Mutating a minibinder against a DUF4251 protein

A methionine sits in a loop just beyond a short strand of the target, a DUF4251 domain-containing protein from Chitinophagaceae. The starting design, an 81-residue minibinder, pairs its third strand with that target strand and gathers side chains around the methionine. All structures here come from models, and all effects on binding are computed from them, not measured.

Target: MKPVIYFVLLTSLVLTMGSSCKKGDTGPAGTANVFFSEWFTPTPYIKDTVFGVWGFKYNKPVPAITQKILDSGSVLVYGKLLGYNPAVWPTNQVSQLPISITYMQGGHQVDIWEALVTPGNIRIRFTNDHNIYTSIATQHQFRYVIIPGGMPTAHLANMKYSDVASLYNLPE

Starting design: QSRDRIEEPLKGVSDADQARIEAVADRFAERHGLPAGSASYALANEDKDVVVRFSNSTTIIFPKKGLDEAIDLFQEVVDSQ

Each mutant is built from and compared with the working design, the best so far.

Binder E46 lies in a loop with no steady target contact. T59, in the third strand, forms backbone hydrogen bonds with target S100 and T102 and rests against I101. What does E46D/T59I do?

Prediction: Binding is improved, and this becomes the working design. I59 keeps those contacts and adds target W89, while binder I60 loses touch with target M104. D46 makes no steady contact. Isoleucine plausibly suits the nonpolar W89 and I101 better than threonine, though this pair cannot assign credit.

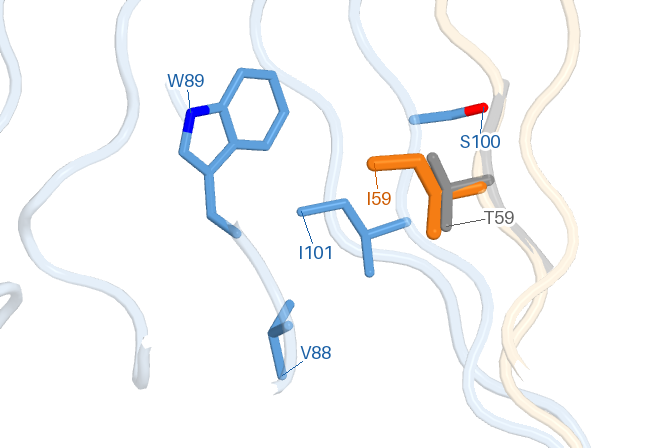
T59I near target W89 and I101, with the old side chain gray, the new one orange and target residues blue. The close-ups each come from a single predicted structure, whose polar contacts are dashed; only those that persist from model to model count as bonds in the text.

Binder I59 now touches target W89 and I101, and its neighbor I60 touches T102. How does I59T/I60Y fare?

Prediction: It is a poorer predicted binder. Y60 reaches target M104, but T59 gives up W89 and binder P63 loses M104. The lost packing may outweigh the gain.

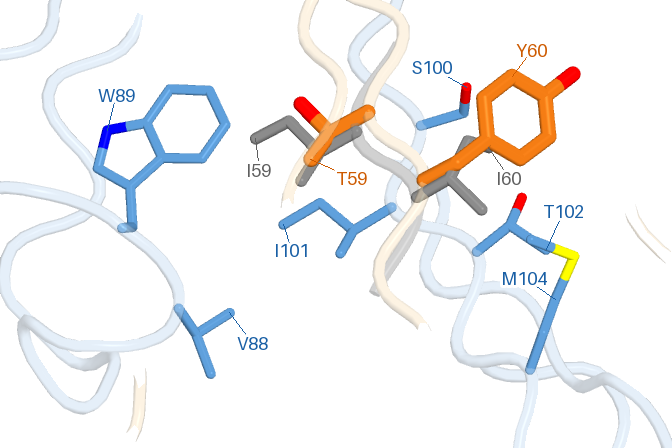
I59T/I60Y with target W89, I101, T102 and M104.

Binder F62, also in the third strand, leans on target M104. What follows from F62L?

Prediction: Predicted binding is greatly reduced. L62 still meets M104, and binder I60 and V77 join it, so the contacts alone do not explain the drop. An aromatic face may suit methionine's sulfur better.

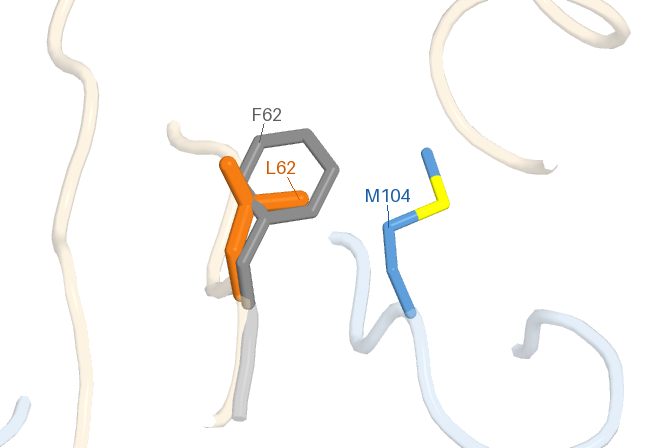
F62L beside target M104.

Binder loop residue N45 grazes target A87. R53, in the second strand, hydrogen-bonds to the backbone of target V88 and lies against P90. What about N45W/R53V?

Prediction: The pair is computed to be highly unfavorable. W45 finds target P86 and binder A70 settles against M104, but V53 only brushes Q93. Losing arginine's reach and hydrogen bond may matter, as may tryptophan's bulk.

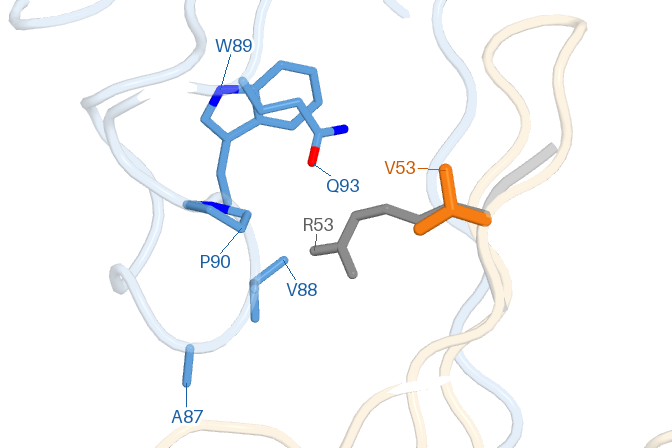
R53V near target V88, P90 and Q93.

Binder T58 hydrogen-bonds to target S100. I61 contacts target V88 and Y103 and pairs its backbone with T102 and M104. What is the effect of T58Y/I61K?

Prediction: This is a far poorer predicted binder, with no reliable bound arrangement. Lysine would bring charge into a nonpolar patch, and tyrosine might crowd the paired strands. Either could be responsible.

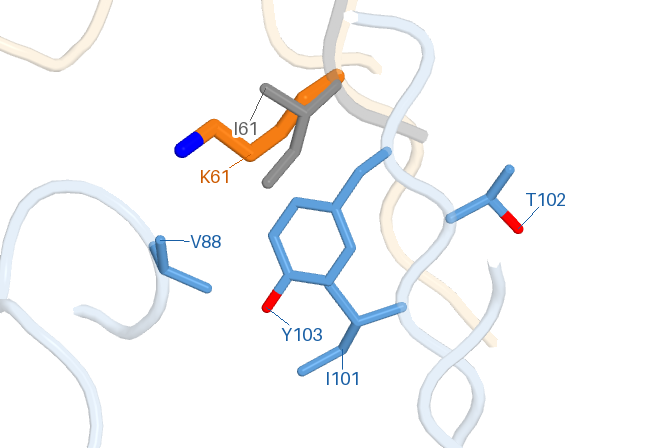
I61K laid onto the earlier design's pose, with target V88, I101 and Y103.

Binder S57, in the third strand, hydrogen-bonds to the backbone of target Q96, touches I99 and pairs with S100. How does S57N compare?

Prediction: Predicted binding falls sharply. N57 keeps these contacts and adds target S95, leaving the loss unexplained. Perhaps the larger amide fits less comfortably than a hydroxyl.

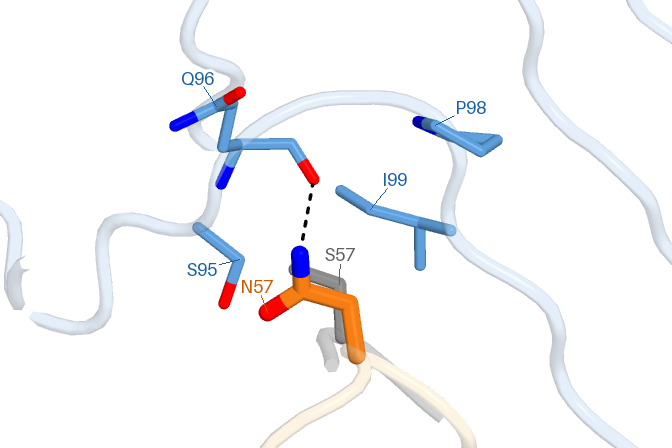
S57N among target S95, Q96 and I99.

Binder I61 sits against target V88 and Y103. What happens with I61V, one carbon smaller?

Prediction: The mutation is computed to be strongly unfavorable. V61 retains the backbone pairing and Y103 but loses V88, suggesting that isoleucine's extra length is needed to reach the target loop.

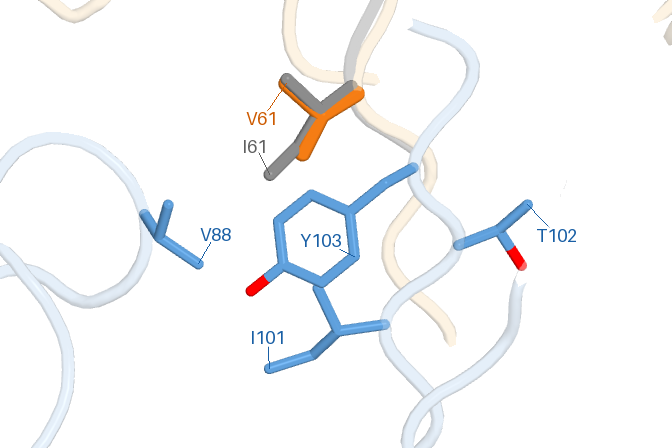
I61V with target V88 and Y103.

Binder V51, in the second strand, lightly touches target A87, while I59 meets W89 and I101. What does V51Q/I59A do?

Prediction: Predicted binding is much reduced, and the model cannot place the binder with confidence. Both mutations remove branched nonpolar side chains, probably weakening the packing, but their shares cannot be separated.

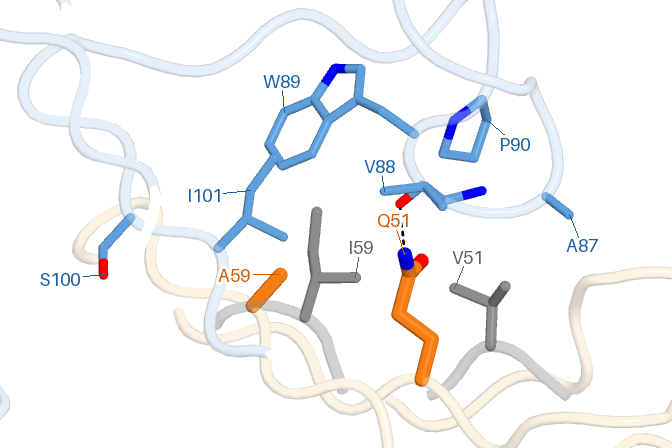
V51Q/I59A near target A87, W89 and I101.

At that same spot against target W89 and I101, how does the binder fare with I59W?

Prediction: It becomes a much poorer predicted binder, again without a dependable docking position. Tryptophan is probably too bulky for this space.

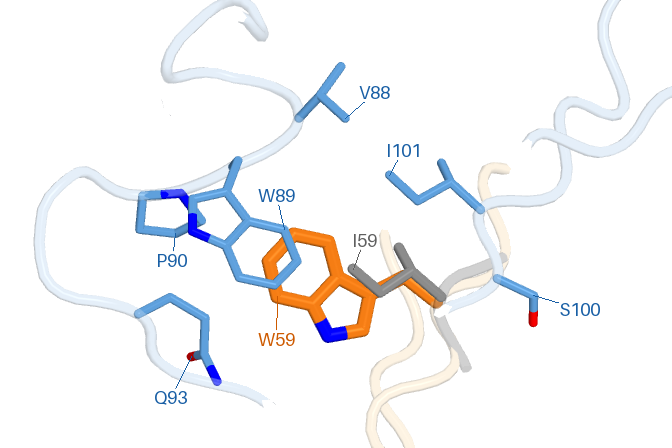
I59W laid onto the earlier design's pose, with target W89 and I101.

Binder V51 makes only glancing contact with target A87. What results from V51A alone?

Prediction: Predicted binding drops steeply. A51 has no steady target contact, and binder I61 loses target V88. Valine may support the neighboring interface despite contributing little directly.

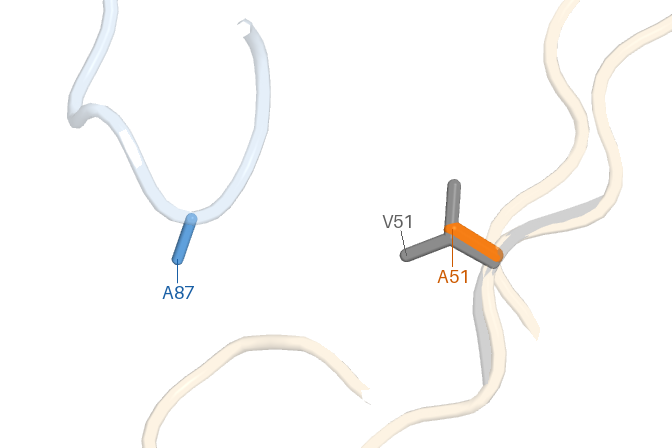
V51A near target A87.

Binder A70, in the second helix, just reaches target M104. What about A70I?

Prediction: This is computed to be very unfavorable. I70 does press against M104, so lost contact is not the explanation. The larger, branched residue may crowd the methionine's surroundings or strain the helix.

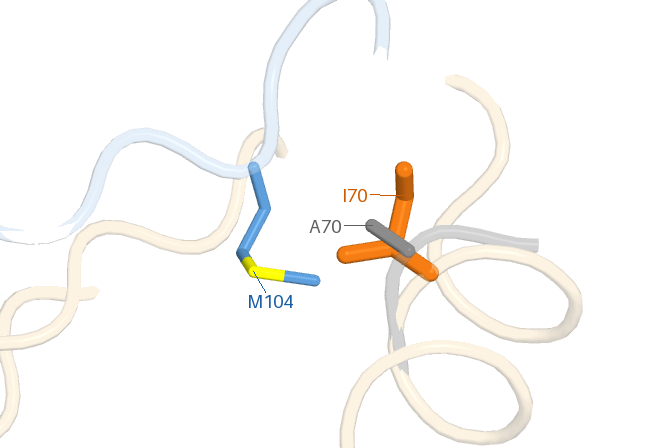
A70I beside target M104.

Binder I59 still contacts target W89 and I101. What does I59T do by itself, with D46 retained?

Prediction: Predicted binding is greatly reduced. T59 keeps the backbone pairing and I101 but loses W89. Elsewhere, binder I60 gains target M104 and V77 loses H108. This isolates position 59 and supports crediting isoleucine for the first mutant's gain. The milder decline of I59T/I60Y suggests that Y60 partly compensated.

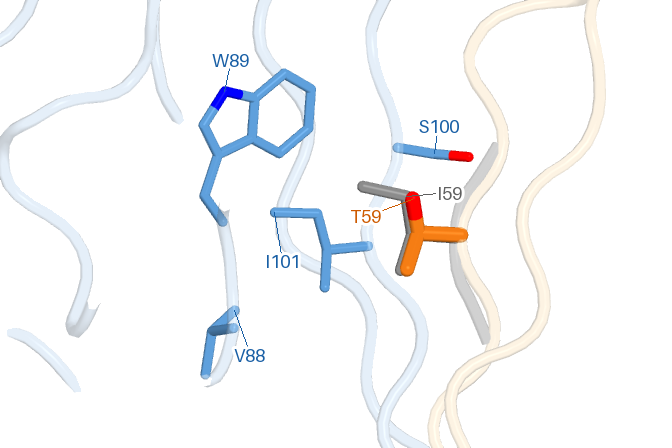
I59T with target W89 and I101.

Binder R53 engages target V88 and P90, and I59 engages W89 and I101. How does R53L/I59Y turn out?

Prediction: The result is a far poorer predicted binder. Y59 keeps isoleucine's contacts, adds target I99, and hydrogen-bonds to Q93 and S95. L53 loses V88 and P90 and merely skims Q93. Arginine's loss or an oversized ring could outweigh the new contacts.

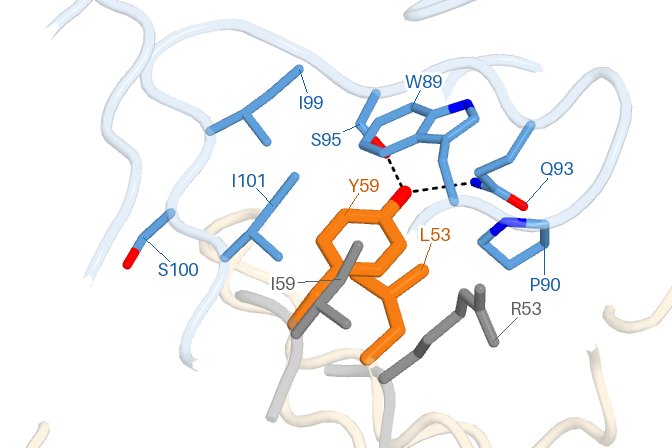
R53L/I59Y with target W89, P90, Q93, S95 and I101.

Binder F28, in the first helix, has no steady target contact. What follows from F28Y?

Prediction: Predicted binding is improved, and F28Y joins the working design. Y28 lightly touches target S100. Its hydroxyl may suit that polar neighbor, but so faint a contact does not fully explain the gain.

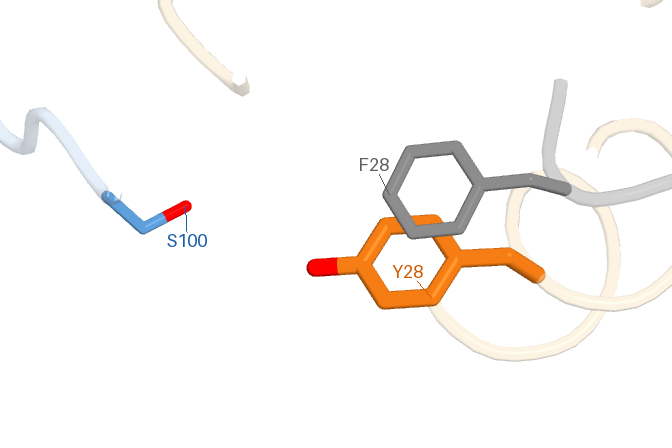
F28Y near target S100.

Binder S57 contacts target Q96, I99 and S100, while I61 rests on V88 and Y103. With Y28 present, what does S57N/I61V do?

Prediction: The combination is computed to be strongly unfavorable and yields no trustworthy bound structure. This agrees with each mutation's earlier result alone.

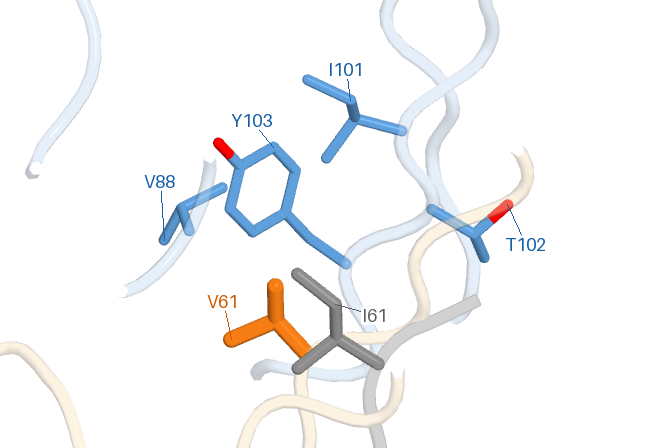
I61V with target V88, I101 and Y103.

Binder L73, in the second helix, lies against target M104, G107 and H108, and S57 still bonds to Q96. What about S57N/L73D?

Prediction: Predicted binding is greatly reduced. N57 again adds target S95, while D73 loses H108 and only grazes M104 and G107. A short, charged side chain probably covers this patch poorly, but S57N alone already caused a large predicted loss.

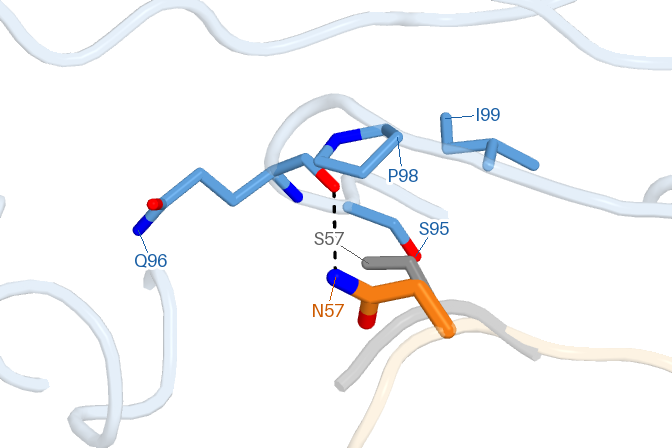
S57N with target S95, Q96 and I99.

The best design overall carries F28Y/E46D/T59I. It is a better predicted binder than the start, with a confidently modelled interface.

Final design: QSRDRIEEPLKGVSDADQARIEAVADRYAERHGLPAGSASYALANDDKDVVVRFSNSTIIIFPKKGLDEAIDLFQEVVDSQ

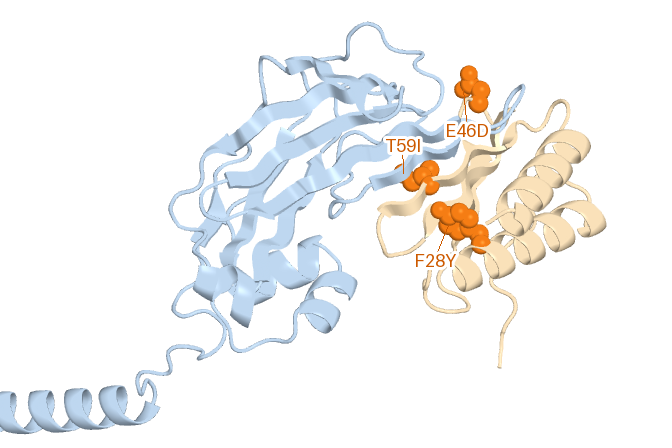
The final complex, with the target pale blue, the binder pale orange and side chains that differ from the start as orange spheres.

For this target, the predictions favor a binder strand that pairs with target S100, T102 and M104 and carries closely fitted side chains. They favor a small serine at binder position 57 beside target Q96, isoleucine at 59 against W89 and I101, and isoleucine at 61 against V88 and Y103. Target M104 is enclosed by binder F62, P63, L73 and F74, with phenylalanine preferred to leucine at 62, while L73 and V77 cover target H108.

At the edges, the predictions favor binder Y28, V51 and a small A70. Keeping R53 is a weaker lesson, since it was changed only in pairs and makes no steady contact in the final model. They argue against shrinking the branched side chains at 51, 59 and 61, enlarging 57, 59 or 70, and, more tentatively, placing charge at 61 or 73. Added contacts alone do not make a better predicted binder.